Nanobody design against a MoaD/ThiS family protein

The target was a MoaD/ThiS family protein from Desulfobacterales.

Target sequence: MISVNVKLYGTLPWRFQGYDPEKGLTVQLGQGARVLDLTEKLNIAPADTGVVAIDGRVAKPEERIRAGATIRIFQVAHGG

Starting nanobody, numbered sequentially rather than by an antibody scheme: EVQLVESGGGLVQAGGSLRLSCVASGITSSDDVLAWYRQPPGNERDWVATIEGGETYYADSVKGRFTVSRDNAKNTLYLQMNSLEPEDTATYYCWDYNNLIWGQGTLVTVSS

Predicted complex (target, then binder):
């Protein structure tokens, strides 16, 4: 298992009771986990996932996550 | 009430530069997460750049050419666009992740 810190933006924090924006979420993932494994575990559908950054760099869904990473998920912003 | 107003769009030749501004009213915190999106004619609104605190993030298509910044004293988000290409033609919108609000957009046309 690896441990990562996740910070959420937009309405995503509302899905998590007691979410603290300064602390974020601590999430446990399997070895070799990718961005899409994280969003699946958090129950964030691909349609709701916008930009994901790993340690300050934009990541693709297939990108692997290292232990101890800080991950930011910016909700998809839909235009009218 | 929060409002975002974009400006700075216009017609520019390929290889040229423009700076877009997004002035926020009702927003006073440097902690807001702000972004630029663009909508090419007949297409979906695409992400361009995001600023979060001191961190900046860019779409691959604009990295190295565009710079997002903000002036907290003026409540203004900027997008400096250099080396413009015809593919950059779009209506550019600012977005506030905290207040969940769009601006009205500003049109950028890049001619070859």
């Amino acid at each position: 298992m690896i441990s990562v810190n996740v910070k959420l933006y937009g309405t995503l924090p509302w899905r998590f009771q007691g979410y603290d924006p300064e602390k974020g979420l601590t999430v446990q993932l399997g070895q070799g986990a990718r961005v899409l494994d994280l969003t699946e575990k958090l129950n964030i559908a691909p349609a709701d996932t916008g930009v994901v950054a790993i340690d300050g760099r934009v990541a693709k869904p297939e990108e692997r996550i290292r232990a101890g990473a800080t991950i930011r998920i910016f909700q998809v912003a839909h235009g009218g | 009430e929060v409002q975002l107003v974009e400006s700075g769009g216009g017609l520019v030749q390929a290889g040229g530069s423009l700076r877009l501004s997004c002035v926020a009213s009702g927003i006073t915190s440097s902690d807001d997460v702000l972004a630029w999106y663009r909508q090419p004619p007949g297409n979906e609104r695409d992400w361009v750049a995001t600023i979060e605190g001191g961190e900046t993030y860019y779409a691959d298509s604009v990295k190295g050419r565009f710079t997002v910044s903000r002036d907290n004293a003026k409540n203004t988000l900027y997008l400096q666009m250099n080396s413009l290409e015809p593919e950059d033609t779009a209506t550019y919108y600012c977005w506030d992740y905290n207040n969940l609000i769009w601006g009205q957009g500003t049109l950028v046309t890049v001619s070859s």

All structures and effects on binding described here were predicted by computation, and none was measured in an experiment.

Round 1. The edit Y97->L in the binder's CDR3 made predicted affinity fall sharply. The tyrosine had rested against target F74, and the leucine variant could not be placed reliably on the target. A smaller, branched side chain was probably a poor substitute for a ring beside that phenylalanine. The starting design remained the parent.

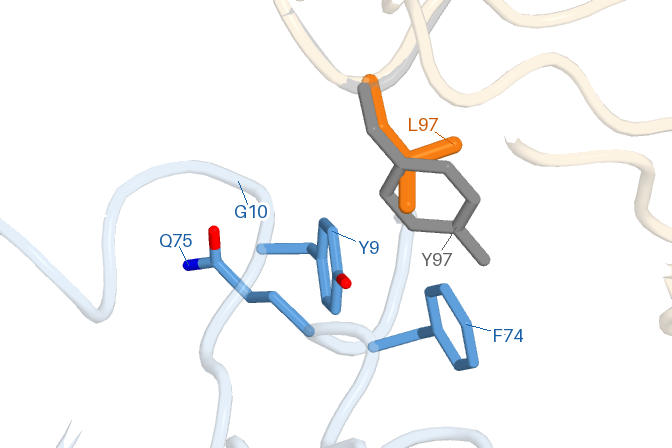
Y97->L overlaid on the parent's pose, with the old side chain in gray, the new one in orange and target Y9, G10, F74 and Q75 in blue. Here and below, any dashes link polar atoms that lie close in one sampled model; the text follows the consensus of the predictions, so the two can differ.

Round 2. With Y57->L in CDR2, predicted affinity was lower. The tyrosine had covered a largely nonpolar patch formed by target A53, G56, V58 and F74. The variant's binding position was uncertain, leaving open whether leucine reached that surface, and the edit was dropped.

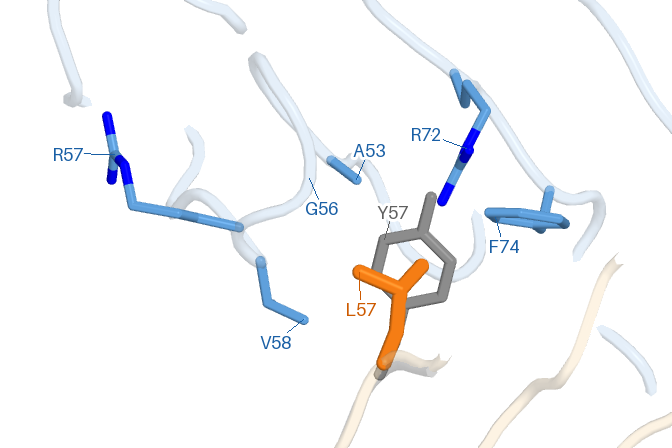
Y57->L beside target A53, G56, R57, V58, R72 and F74.

Round 3. The combination of D32->I in CDR1, E55->D and Y58->V in CDR2, and N99->R in CDR3 was computed to be favorable. Binder positions 32 and 99 had no lasting contact before or after. The shorter acid at 55 began to graze target G56 and R72, while binder position 58 lost a faint contact with target V58. Elsewhere, framework Y37 gained a hydrogen bond to the backbone of target A77, binder E52 reached target F74, and binder Y57 reached target R57. The benefit may therefore have been indirect, and no single edit could be credited. All four were carried into the new parent.

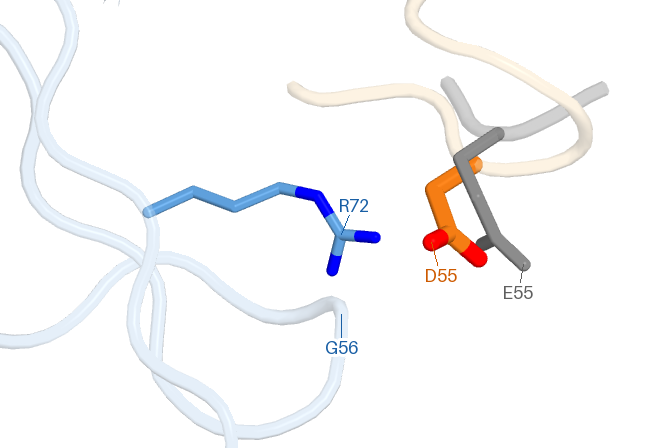
E55->D with target G56 and R72.

Round 4. Predicted affinity fell steeply with V33->M in CDR1. Valine had sat against the rings of target Y9 and F74, whereas the methionine variant had no dependable binding mode. The longer side chain may not have fitted a space suited to compact valine. The parent was kept.

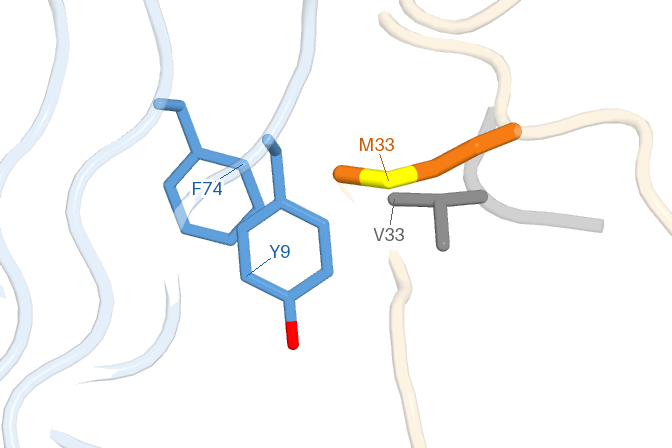
V33->M next to target Y9 and F74.

Round 5. Together, G54->D, T56->K and V58->Y in CDR2 and L100->F in CDR3 were computed to be strongly unfavorable. Of the replaced residues, only L100 had made steady contact, lying against target G10, T11 and W14. The variant's placement was uncertain. A rigid phenyl ring might have fitted poorly there, or losing glycine might have strained CDR2, but the effects could not be separated. None of the edits was kept.

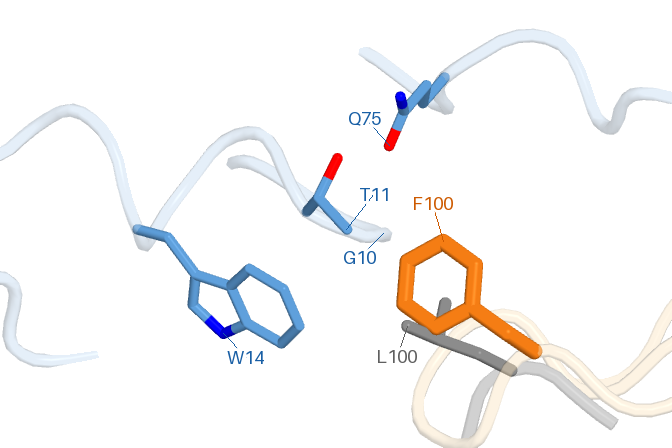
L100->F near target G10, T11, W14 and Q75.

Round 6. Predicted affinity was much lower after E52->Q, T56->I and Y57->Q in CDR2 and L100->I in CDR3. Binder E52 had formed a hydrogen bond with target Y9 and a salt bridge with target R72. No trustworthy complex emerged for the variant. Glutamine removed the charge at 52 and put a polar amide at 57, which had faced the nonpolar patch. Either could have contributed, as could the altered branching at 100. The parent stayed.

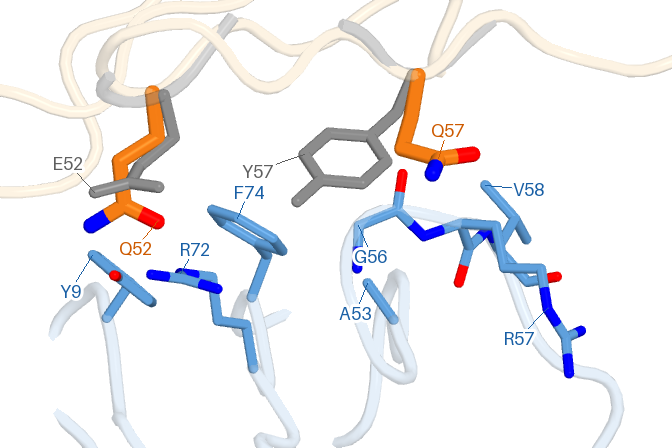
Y57->Q and E52->Q superimposed on the parent's pose, with target Y9, A53, V58, R72 and F74.

Round 7. T28->D in CDR1, D55->E and Y57->A in CDR2, and Y97->F in CDR3 brought a large fall in predicted affinity. T28 had made no steady contact and D55 only a marginal one, but Y57 had spanned the nonpolar patch and Y97 had met target Y9 and F74. The new contacts could not be established. Cutting position 57 back to a methyl group was a plausible cause, though it was not tested alone. The set was discarded.

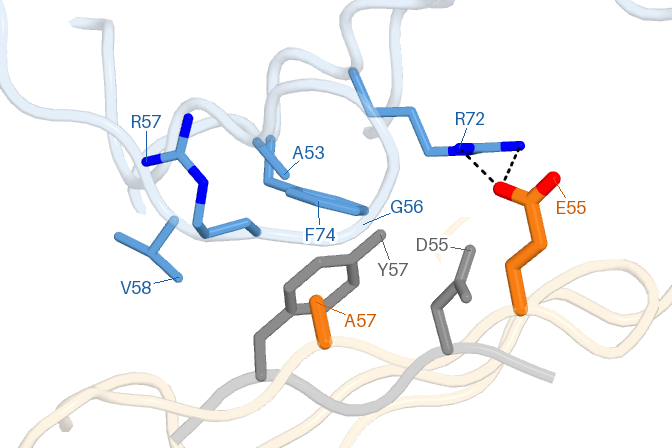
Y57->A and D55->E with target A53, G56, R57, V58, R72 and F74.

Round 8. The CDR2 edits T56->H and Y57->N, combined with W95->L and Y97->F in CDR3, were computed to be highly unfavorable. Binder W95 had leaned on target A77, and the variant found no well-defined position. Losing the aromatic rings at both 57 and 95 may have removed too much contact surface, while the role of the hydroxyl at 97 remained unknown. The parent was unchanged.

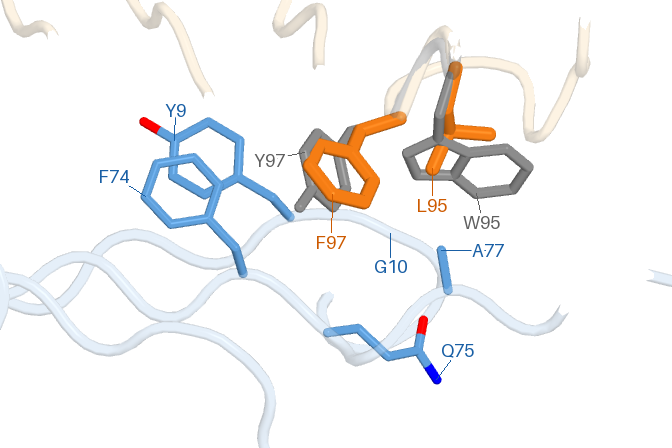
Y97->F and W95->L laid over the parent's pose, near target Y9, G10, F74, Q75 and A77.

Round 9. With E52->V, D55->Q and T56->H in CDR2 and W95->L in CDR3, predicted affinity fell far below the parent's. The modelled complex was too uncertain to interpret. Valine could not have reproduced the polar bonds from binder E52 to target Y9 and R72, and leucine offered target A77 less surface than tryptophan had. Either loss might have mattered, and the edits were dropped.

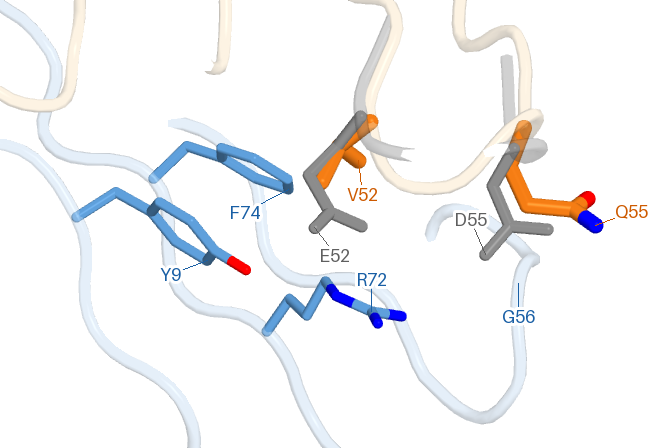
E52->V and D55->Q beside target Y9, G56, R72 and F74.

Round 10. T56->K and V58->Y in CDR2, with N98->T and R99->N in CDR3, left predicted affinity essentially unchanged. None of these positions engaged the target steadily in either design. Binder Y37 lost its hydrogen bond to the backbone of target A77 without an evident net cost. Tolerance of T56->K and V58->Y here suggested that G54->D or L100->F lay behind the loss in round 5. The parent was retained.

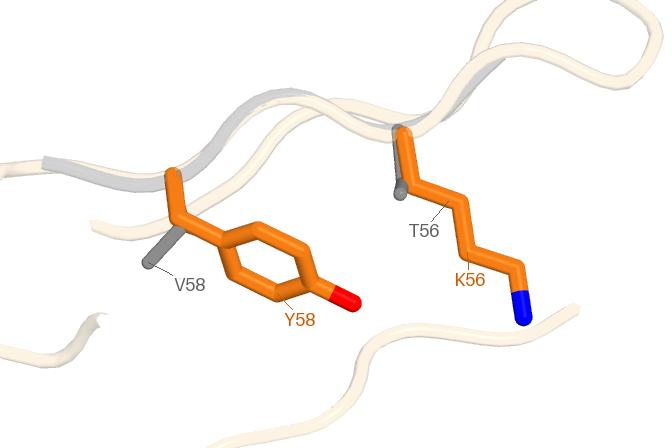
V58->Y and T56->K, with no target residue near enough to be drawn.

Round 11. Y57->L in CDR2 was tried again, now on the parent from round 3, and predicted affinity rose. Leucine met the same target residues as tyrosine had: A53, G56, R57, V58 and F74. The salt bridge to target R72 passed from binder E52 to D55, and framework W47 gained contact with target V58. Binder V33 lost contact with target F74, and binder Y37 lost its hydrogen bond to target A77. The contrast with round 2 showed that the edit depended on its surroundings. Perhaps the smaller leucine allowed an arrangement that paid off only with aspartate at 55. This variant became the parent.

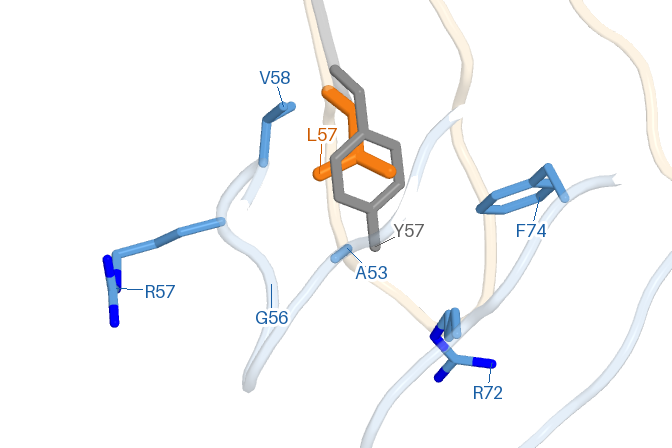
Y57->L among target A53, G56, R57, V58, R72 and F74.

Round 12. Predicted affinity was far lower with G53->Y and D55->Q in CDR2 plus W95->I and Y97->L in CDR3. Binder G53 had just brushed target R72, the salt bridge partner of binder D55. W95 had contacted target A77, and Y97 target Y9, G10 and F74. The variant had no reliable placement. Y97->L had already been costly alone, and the lost charge, the added bulk at 53 or the smaller residue at 95 could have compounded it. Nothing was carried forward.

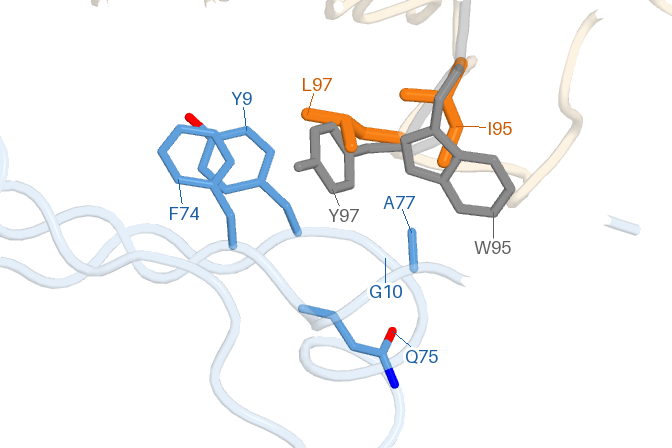
Y97->L and W95->I with target Y9, G10, F74, Q75 and A77.

Round 13. The single CDR2 edit E52->K was computed to be strongly unfavorable. Although the glutamate no longer held the salt bridge, it had still hydrogen-bonded to target Y9 and lain against target R72. Lysine's contacts could not be determined, but it could not accept a hydrogen bond and was probably repelled by the arginine. E52 was kept.

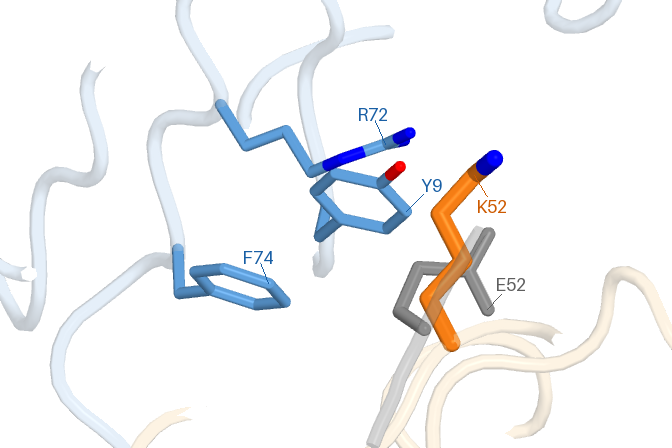
E52->K overlaid on the parent's pose, beside target Y9, R72 and F74.

Round 14. After I32->N in CDR1 and E52->D, D55->E and L57->Y in CDR2, predicted affinity fell sharply. The parent's links from E52 to target Y9 and from D55 to target R72 could not be followed in the poorly defined complex. Both negative charges were preserved, so the reach of each acid may have mattered, though the set also reversed the edit of round 11. The parent stood.

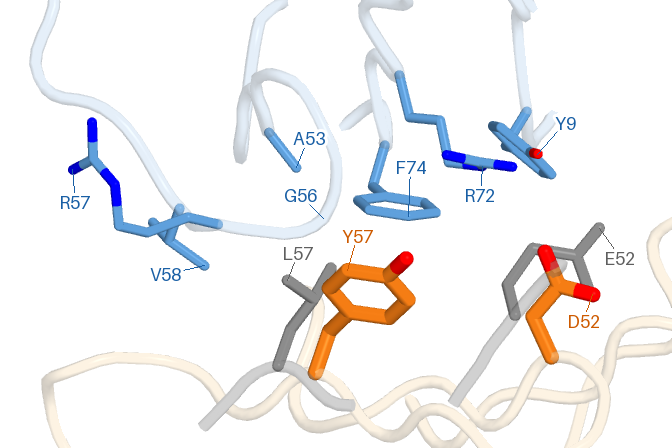
L57->Y and E52->D near target Y9, A53, G56, V58, R72 and F74.

Round 15. L100->R in CDR3 gave higher predicted affinity. Leucine had touched target G10, T11 and W14, whereas arginine kept only T11, and binder E52 regained contact with target F74. These contacts did not readily explain the gain. Possibly the position was partly exposed, so that arginine could lie along the threonine with its charge in water. The edit was carried into the new parent.

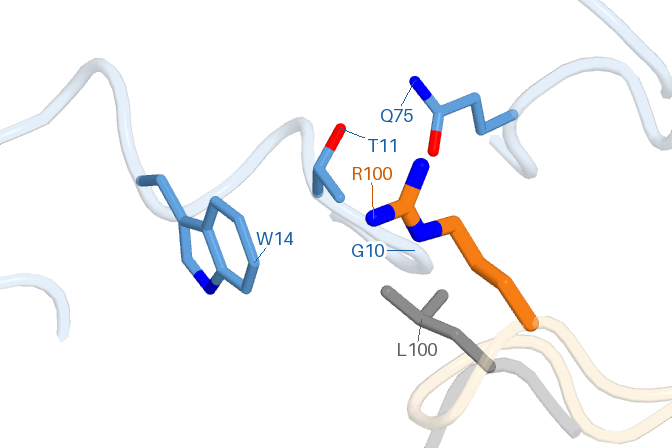
L100->R with target G10, T11, W14 and Q75.

Round 16. V33->M in CDR1, E52->D and L57->Y in CDR2, and R100->G in CDR3 were jointly computed to be very unfavorable. Every replaced residue had touched the target, including V33 at target Y9 and R100 at target T11, and the variant could not be positioned with confidence. V33->M was a likely contributor given round 4, and glycine left no side chain to meet the threonine. The edits were discarded.

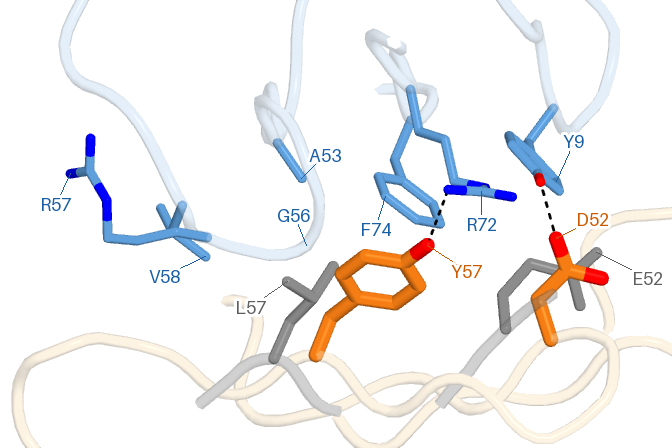
L57->Y and E52->D beside target Y9, A53, R57, V58, R72 and F74.

Round 17. Predicted affinity was much lower with E52->D, G54->S and L57->Y in CDR2 and R100->L in CDR3. Binder D52 kept the hydrogen bond to target Y9 and formed a salt bridge with target R72, but lost glutamate's close packing against target R72 and F74. Binder Y57 missed target R57, binder D55 lost target G56, and position 54 still made no steady contact. Binder L100 recovered target G10 and W14. The shorter acid and the reversal of two favorable edits may all have contributed. The parent was kept.

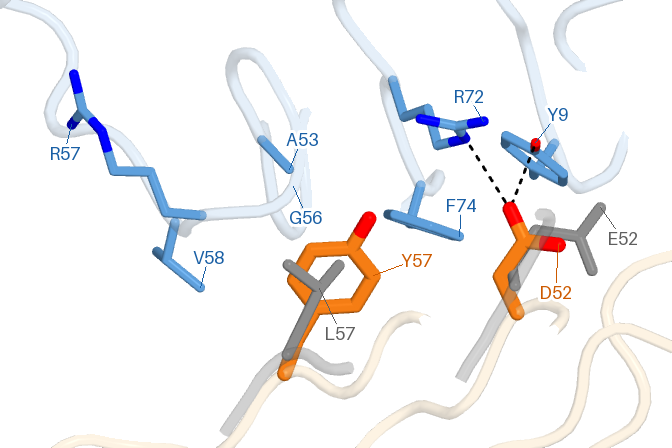
L57->Y and E52->D with target Y9, G56, R57, V58, R72 and F74.

The best design was the parent from round 15, carrying D32->I, E55->D, Y57->L, Y58->V, N99->R and L100->R. Its predicted affinity was far higher than that of the starting nanobody, and its interface was modelled with confidence.

Final sequence: EVQLVESGGGLVQAGGSLRLSCVASGITSSDIVLAWYRQPPGNERDWVATIEGGDTLVADSVKGRFTVSRDNAKNTLYLQMNSLEPEDTATYYCWDYNRRIWGQGTLVTVSS

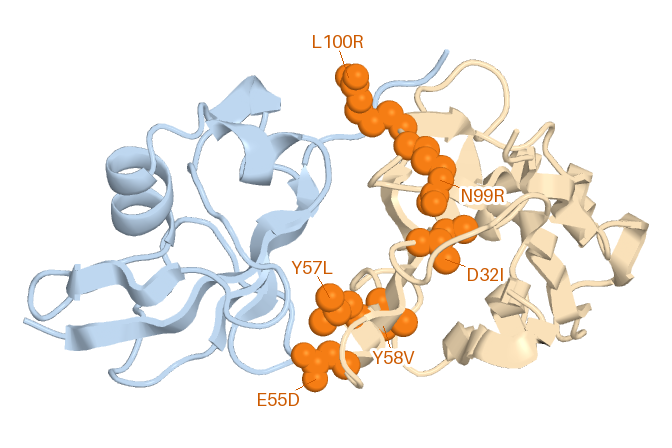
The whole final complex, with the target in pale blue, the binder in pale orange and the side chains that differ from the start as orange spheres.

The predictions favored a binder that fitted closely around the target's strand residues Y9, R72 and F74. This meant a compact valine at binder position 33, an aromatic tyrosine at 97, a glutamate at 52 hydrogen-bonding to target Y9, and an aspartate at 55 pairing with target R72. Position 57 suited a hydrophobic side chain over target A53, V58 and F74, with leucine preferred to tyrosine only after the round 3 edits. At 100, beside target T11, arginine was preferred to leucine despite touching less of the target.

Binder W95 and framework Y37, R45 and W102 held the target's tail from A77 to G79, with W102 hydrogen-bonding to the backbone of target H78. Binder W47 covered target V51 and V58, and binder T50 met target F74. Of these binder residues only W95 was edited, and never alone, so their individual importance remained untested.

The predictions argued against methionine at 33, leucine at 97 and a positive charge at 52. Less directly, they disfavored combinations that shortened or neutralized E52, put a small or polar residue at 57, or replaced W95 with an aliphatic side chain. Binder positions 56, 58, 98 and 99 made no steady contact and appeared more tolerant of change.